Q: How can a small protein grip a site made largely of beta strands, where backbone edges need hydrogen-bond partners and nonpolar side chains need cover? The target comes from a Proteus fimbrial-type adhesion domain-containing protein.

Target: MKKRLIALTLGLLYVPISSAEIYITVNALLVNPACTVTDDKGAKELFIDFQNVDVNAVVKTPPRNFDVLIKDCNLNKMMNLYLSPKDNGYFSYNGVDVLATTTDQLGIEFSDITSGKRKINVQRYERITPILSSSNSGKISLSTQLVANKPGTELKMGPFTANVSLLVDYN

Starting minibinder: MTKVEIEIDLDFSYGNVEVNITFTLSAEVRSREELLRELREFLEEVREEVERTIEEIEREVEEKHGARIKVKGWVEE

In silico complex, binder last:
């Protein structure tokens, strides 16, 4: 009998005090037309297959080239490319930041081949000069090359994958 | 009891997006210690919301306007 009374009295002494309210209002406005990017067929997912890669000749694997269409924005402005690594991140290869794959020390180096060949870093804004079709549509061409920070014979055998997002935007 | 109202109005640009975030704390506090605790928690909420907003902007821009490049291959002898 008295144990229940003591327990009830202790319970009644507890008063939770929560008298703070936080109000948050977020407004966001896109101030310039965003550039839409696709492959040459209008797709937003591009697939690159290096197929079988010889451990004795990794860097001699033929590069994979593709076009990127840029549209629905003002191409008279200065344009930047941003490659955002997903899943496996990036690493440095001979002073260039390259897309990491699921195979340790195996990466993918990007080059802008639109009007020459220039190595481009992932994870940073890179200036580009698209070939224009109109004031609001144009094209760049990119090349992908396998690279490795160790001899190919030391790479883990088997499948590899990599994933990167591509954006084109104003400066 | 003391009533406290604090408003923080943030205006900034992130890429091509102009962002305004308004934070309002409304609290009743009974001590200096309680006030400082509420303020600290409020400022942490501000920081977290700014991070969340930036991440949402990045995600939406990528999904609506970007492309995804998926790469595969097979290393063999």
């Amino acid at each position: 009998m008295k144990k229940r009374l003591i327990a009830l009295t202790l319970g009644l002494l507890y008063v939770p005090i929560s008298s703070a309210e936080i109000y948050i209002t977020v407004n966001a406005l896109l101030v310039n037309p965003a550039c839409t990017v696709t492959d040459d067929k209008g797709a937003k997912e591009l697939f690159i297959d290096f197929q079988n890669v010889d451990v004795n000749a990794v860097v001699k694997t033929p590069p994979r080239n593709f076009d990127v269409l840029i549209k629905d924005c003002n191409l008279n402005k200065m344009m930047n490319l941003y490659l955002s690594p997903k899943d496996n991140g990036y690493f440095s290869y001979n002073g260039v930041d390259v897309l990491a794959t699921t195979t340790d020390q195996l990466g993918i180096e990007f080059s802008d081949i639109t009007s020459g060949k220039r190595k481009i870093n992932v994870q940073r804004y890179e200036r580009i000069t698209p070939i224009l079709s109109s004031s609001n549509s144009g094209k760049i061409s990119l090349s992908t090359q396998l690279v490795a920070n160790k001899p190919g014979t030391e790479l883990k055998m088997g499948p590899f994958t990599a994933n990167v997002s591509l954006l084109v935007d104003y400066n | 009891m003391t009533k406290v109202e604090i408003e923080i109005d943030l205006d900034f640009s992130y890429g091509n997006v102009e962002v305004n975030i308004t934070f309002t704390l409304s609290a009743e506090v009974r001590s200096r210690e309680e006030l400082l605790r509420e303020l600290r928690e409020f400022l942490e909420e501000v920081r977290e919301e700014v991070e969340r907003t930036i991440e949402e902007i990045e995600r939406e821009v990528e999904e609506k306007h970007g492309a995804r490049i998926k790469v595969k291959g097979w290393v063999e002898e």

A: This binder supplies strands of its own. Its second strand pairs with the target's S19 to V31 stretch, its third runs between the target's segments around I48 and A162, and its helix lies alongside. All structures and binding effects here are computed, and none has been checked by experiment.

Q: Each change is to the binder, and the partners I name are the target's. The start is our incumbent, the best design so far. What about E63K and K72G? E63 grazes K44, while K72 pairs with I48 and F50 and rests on D49.

A: The step is predicted to be neutral, so the incumbent stays. G72 loses target D49 but keeps the backbone pairing, which may be what matters here.

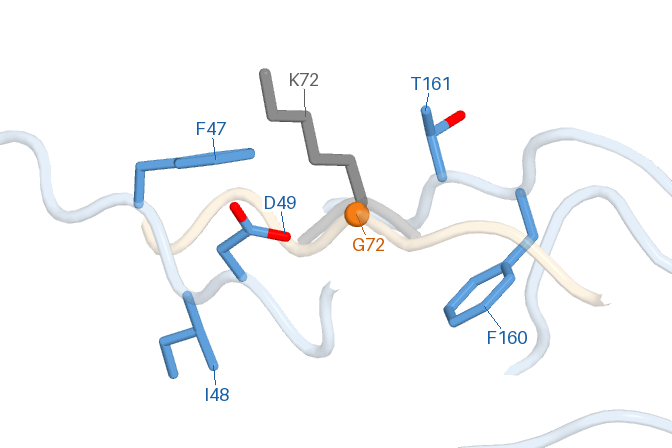
K72G near target F47, D49 and T161, with the old side chain gray, the new one orange and target residues blue. Each close-up shows one of several predicted models, with close polar atoms joined by dashes; a bond that most other predictions lack is treated as absent in the text.

Q: And K72Y at that position, with S26R? S26 pairs with the backbone of target E21.

A: The score is about level. Both keep their pairing, while Y72 gains target F47 and T161, and R26 reaches target Y23. Position 72 seems indifferent to size.

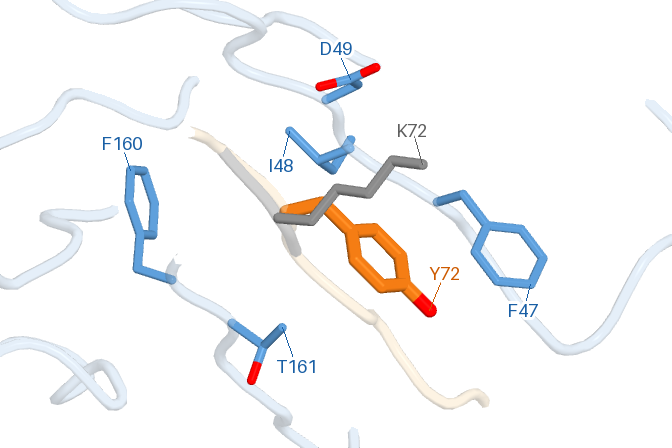
K72Y beside target F47, D49 and T161.

Q: What about S26L with E28P? E28 hydrogen-bonds to target S19.

A: These are predicted to be harmless, without gain. L26 meets target Y23. Proline, lacking an amide hydrogen, gives up target S19 and leans on S18, suggesting a forgiving strand end.

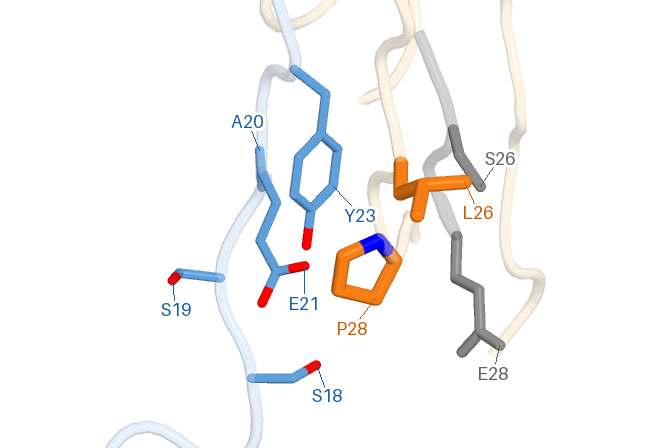
S26L and E28P with target S18, S19, E21 and Y23.

Q: How do V75L and E77M fare? V75 sits against target V55, M157 and F160, and E77 against M157.

A: Expected binding is much the same. L75 adds target V53, T103, L106 and L155, and M77 stays on M157. Valine may already cover enough of this nonpolar patch.

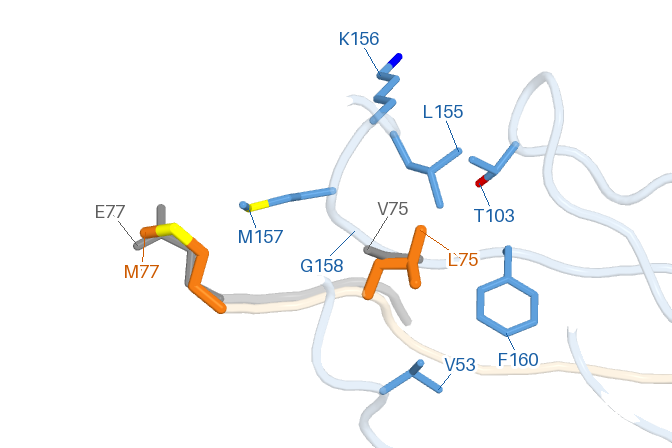
V75L and E77M among target V53, L155, M157 and F160.

Q: Suppose S26L comes with K70R? K70 lies on target F47 and forms a salt bridge with target E45.

A: The result is neither superior nor inferior by the score. R70 keeps both partners and hydrogen-bonds to target N163, but binder R68 lets go of N163, possibly an even trade.

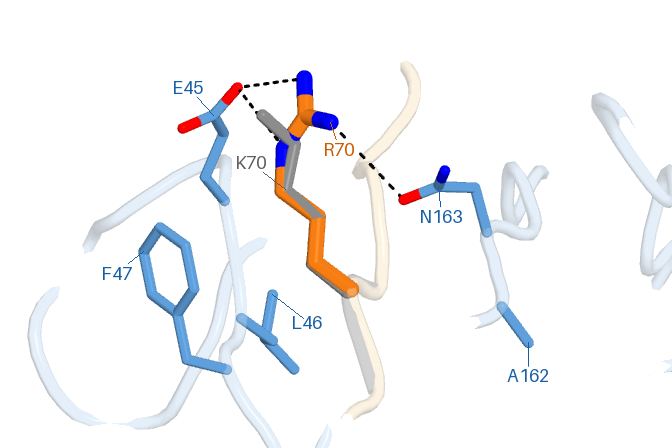
K70R with target E45, F47 and N163.

Q: What of E18L, N20D, A27N and A67M? E18 touches target V31, N20 pairs with target N27, A27 touches target A20, and A67 meets target V37 and K44.

A: Together they are predicted to be neutral. M67 spreads onto target T38, D39, L46, V68 and L166, binder N27 shifts to target E21, and binder E45 leaves target I22. Backbone pairing survives, perhaps explaining the tolerance.

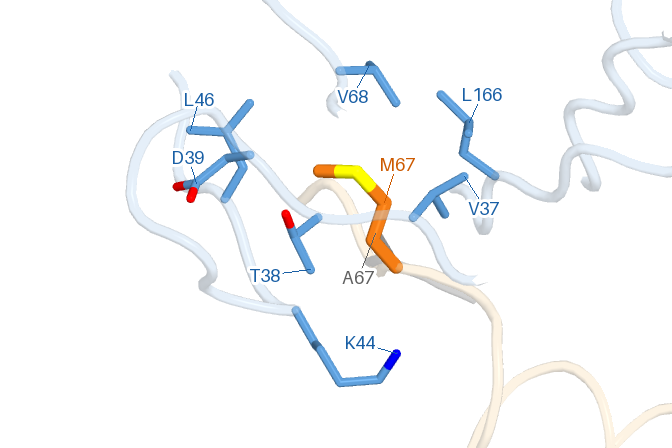
A67M amid target V37, D39, L46, V68 and L166.

Q: And N16G with K64E? N16 pairs with target V31 and touches N32, while K64's backbone bonds to target K44.

A: Little difference is predicted, so the start remains the incumbent. G16 adds a backbone bond to target N32 while E64 loses the one to K44, effects that might cancel.

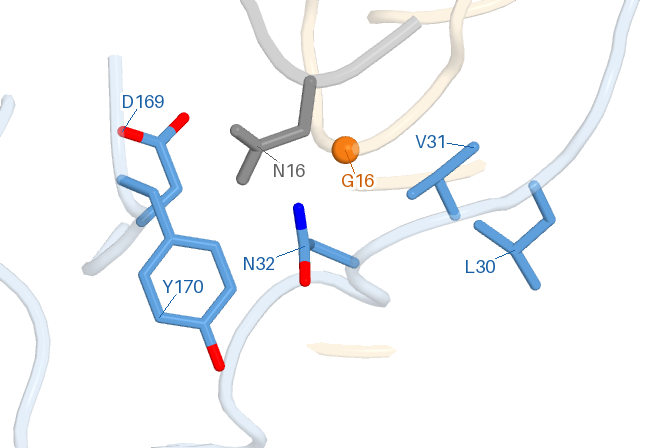
N16G near target V31, N32 and D169.

Q: What do E49G and E77S do? E49, on the helix, rests on target I24, and E77 on target M157.

A: The pair is predicted to be harmless but no help. G49 loses touch with the target, while S77 still reaches target M157. Neither glutamate appears essential in this setting.

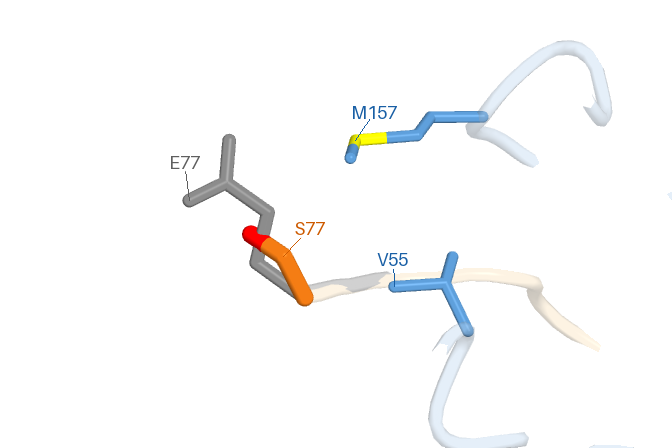
E77S beside target V55 and M157.

Q: What happens with H65Y and K70R? H65, on the helix, touches target A34 and hydrogen-bonds to T36 and V37, and K70 has its salt bridge to target E45.

A: This step is predicted to be beneficial, and both changes enter the incumbent. Y65 gives up target T36 but lies against L30, P33, A34 and C35, and its backbone bonds to K44. R70 again reaches target N163. The larger ring plausibly suits this mostly nonpolar patch. K70R's earlier neutral showing points toward the tyrosine, though neither change appears alone.

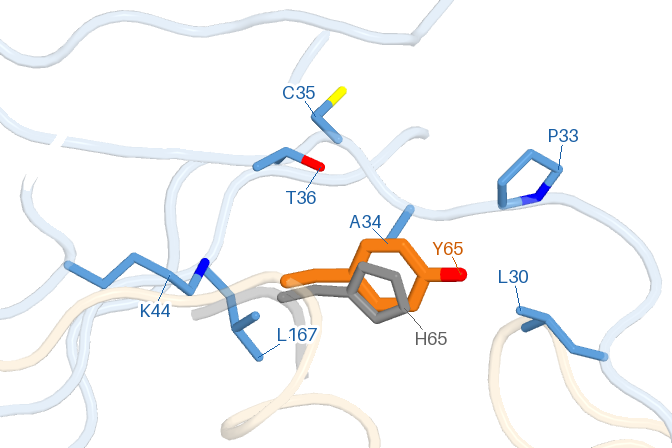
H65Y with target L30, P33, A34, C35 and T36.

Q: How about G15M with N16G? G15 has no steady partner, and N16 now hydrogen-bonds to target V31, N32 and D169.

A: The design is expected to be a stronger binder, so both are carried forward. G16 drops target D169 and pairs with the backbones of V31 and N32, while M15 only brushes target L30, N32 and L167. Moving the glycine may ease the turn, but N16G brought no gain alongside K64E, and the contacts do not clearly explain this one.

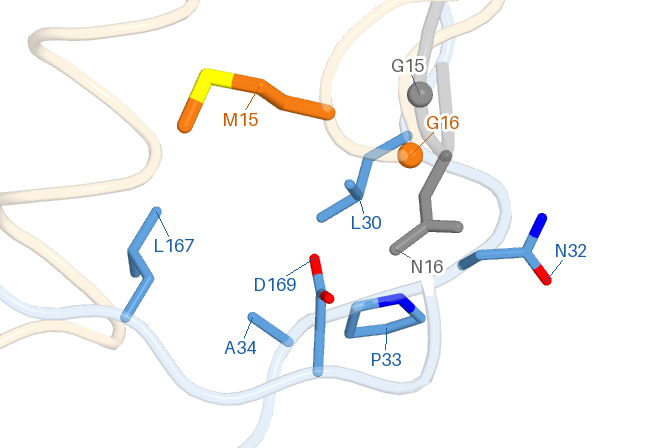
N16G and G15M near target L30, N32, L167 and D169.

Q: Take E45D, E49G, E62D and E76D together. Binder E45 and E49 lie on target I22 and I24. E62 forms a salt bridge with target K86 and touches S165 and L167, while E76 hydrogen-bonds to target N52. What follows?

A: They are predicted to destabilize the complex greatly, and the incumbent stands. D45 keeps target I22, but G49 has no partner. D62 holds the salt bridge and hydrogen-bonds to target S165, yet no longer covers L167. D76 loses target N52, keeping only its backbone pairing. Elsewhere, binder Y65 loses its bond to target V37, and binder R68 its bond to S165. Since E49G was tolerated before, the cost probably comes from the shorter reach of the aspartates, or from trimming several side chains at once.

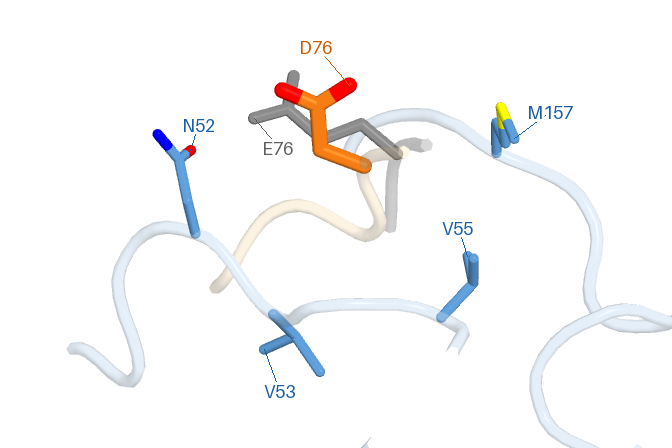
E76D with target N52, V53 and V55.

Q: And A67L with E76P? A67 touches target K44 and pairs with L166. Besides its bond to N52, E76 pairs with target V53 and V55.

A: The score hardly moves, so neither is kept. L67 extends to target T38, D39, E45 and V68. P76 gives up the hydrogen bonds and simply rests on target V53 and V55, while binder V75 gains target L155 and K156. Added packing may offset the lost bonds, or this strand end may need them little. Either way, losing N52 seems unlikely to explain the previous drop by itself.

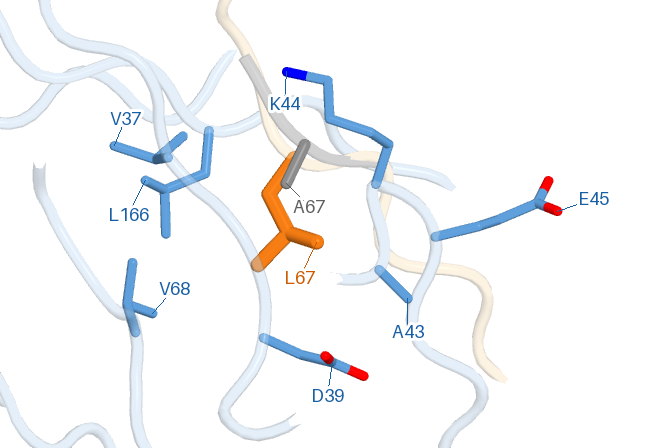
A67L among target D39, K44, E45, V68 and L166.

Q: What comes of G16M, N20Y, R30W and Y65D? G16 pairs with target V31 and N32, and N20 with N27. R30 has no regular partner, and Y65 covers the patch around target P33.

A: This design is expected to be a much weaker binder and is set aside. The binder shifts, and its second strand slips out of register: Y20 pairs with target L29, and binder E18 moves from L29 to V31. M16 touches only target D169, W30 skims S19 and A20, and D65 leaves the nonpolar patch. A small charged group is probably a poor substitute for the ring, and methionine may resist the turn that glycine allows, but their shares cannot be separated.

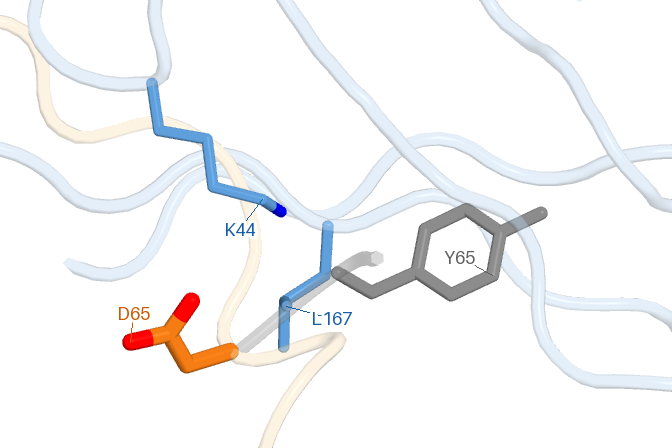
Y65D near target K44 and L167, with the old binder laid onto the new pose.

Q: How do E34D, R68L, G73S and E77K turn out? E34 has no lasting contact. R68 pairs with target K44 and L46 and bonds to S165, G73 pairs with F160, and E77 touches V55 and M157.

A: The net effect is predicted to be neutral, leaving the incumbent in place. L68 keeps its pairing but loses target S165. D34 bonds to target S18, S73 bonds to target D49 and F50, and K77 keeps the old partners. Meanwhile binder V71 leaves target I48, and binder K72 loses D49 and its pairing with F50. The serine's gains may come at its neighbors' expense.

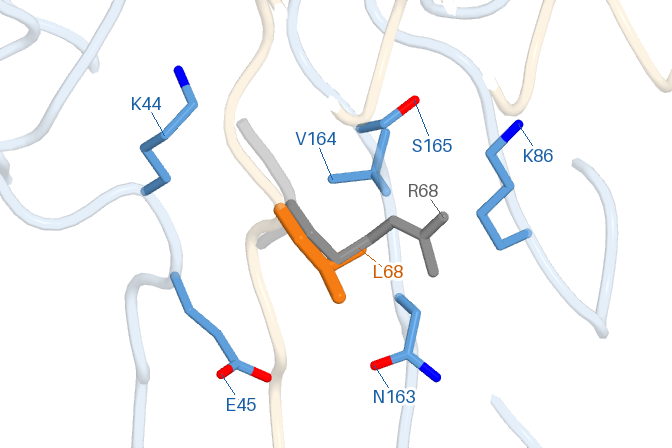
R68L with target K44, N163 and S165.

Q: What about T24I and E76R? T24 pairs with target Y23 and lies against it, and E76 meets target N52, V53 and V55.

A: By the score it is about a tie, and the incumbent is unchanged. Binder I24 keeps only the backbone pairing. R76 makes the same contacts as the glutamate despite the reversed charge, so the sign of the charge seems unimportant here.

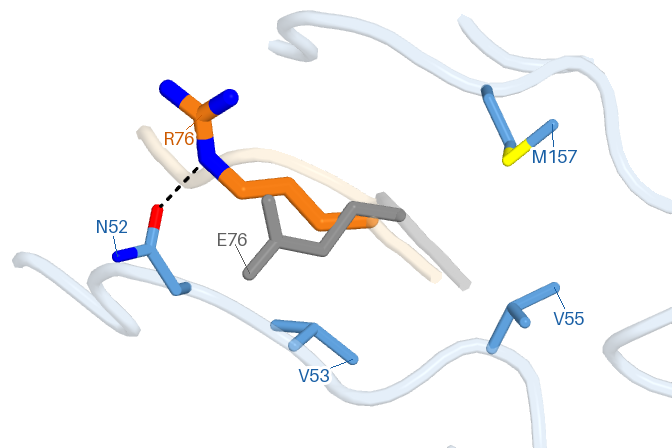
E76R beside target N52, V53 and V55.

Q: And N20L, F23L, E34D and E49D? N20 pairs with target N27, F23 and E49 both rest on target I24, and E34 has no steady partner.

A: These are predicted to be deleterious, so none is kept. L20 still pairs with target N27, binder L23 and D49 still touch target I24, and D34 merely grazes S18, so the contacts offer no clear cause. Leucine might fill the space at position 23 less well than phenylalanine, and aspartate generally favors a helix less than glutamate does.

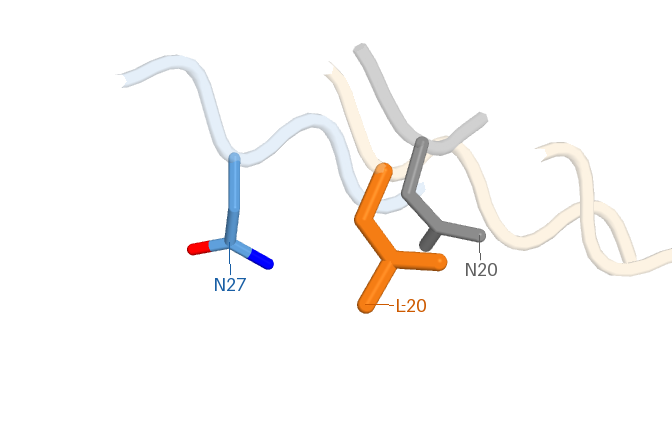
N20L opposite target N27.

Q: Consider T24I, E45R, I54Y and V71I. T24 lies on target Y23, binder E45 on target I22, and I54 has no partner. V71 sits among target I48, F50, I108 and A162. How does that compare?

A: The set is predicted to stabilize the complex, and all four changes join the incumbent. I71 occupies the same nonpolar pocket with an extra carbon, R45 spans target I22 and I24, and binder I24 lies on target Y23. Y54 stays off the target. Elsewhere, binder M15 settles on target Y82, and binder E58 gains a hydrogen bond to target S84 and a salt bridge with K86. A fuller pocket and a better seated helix are plausible reasons, but no single change can take the credit.

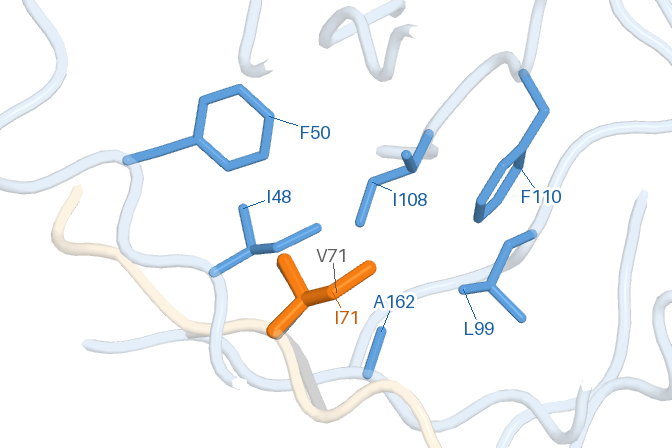
V71I among target I48, F50, I108 and A162.

Q: Which design is best overall?

A: That last incumbent, which is far superior to the start by the score and has a confidently predicted interface. It carries G15M, N16G, T24I, E45R, I54Y, H65Y, K70R and V71I.

Final minibinder: MTKVEIEIDLDFSYMGVEVNITFILSAEVRSREELLRELREFLERVREEVERTYEEIEREVEEKYGARIRIKGWVEE

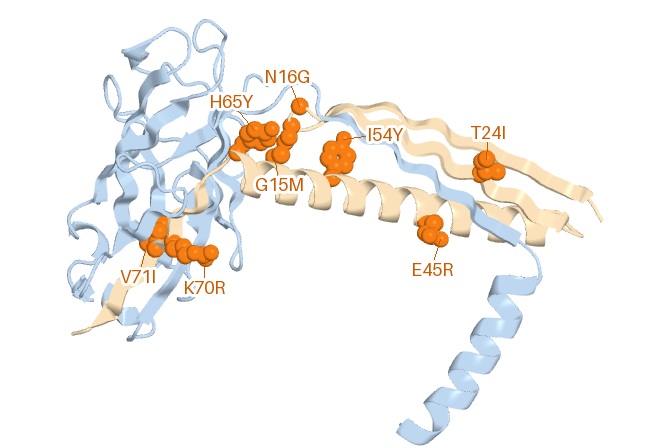
The whole final complex, with the target pale blue, the binder pale orange and side chains that differ from the start as orange spheres.

Q: What does this target want from a binder, then?

A: The predictions favor two strands held in register by backbone hydrogen bonds, around binder positions 16 to 28 and 67 to 76. Nonpolar side chains at 69, 71 and 75 fill the groove lined by target I48, F50, F66, I108 and F160, while binder V17, I21 and F23 cover target A28, V26 and I24. The best modelled designs also have an aromatic ring at 65 against target L30 and P33, and methionine followed by glycine at 15 and 16. Charges are matched at the edges, with glutamates at 58 and 62 facing target K86 and a basic residue at 70 facing target E45.

Binder positions 26, 67, 72 and 77 appear tolerant, and extra contacts from larger residues at 67 or 75 bring no predicted gain. The predictions disfavor shortening several helix glutamates together, and they go against the combinations that shrink F23 or replace both the glycine at 16 and the ring at 65. Those warnings come from grouped changes, so they apply most firmly to the groups.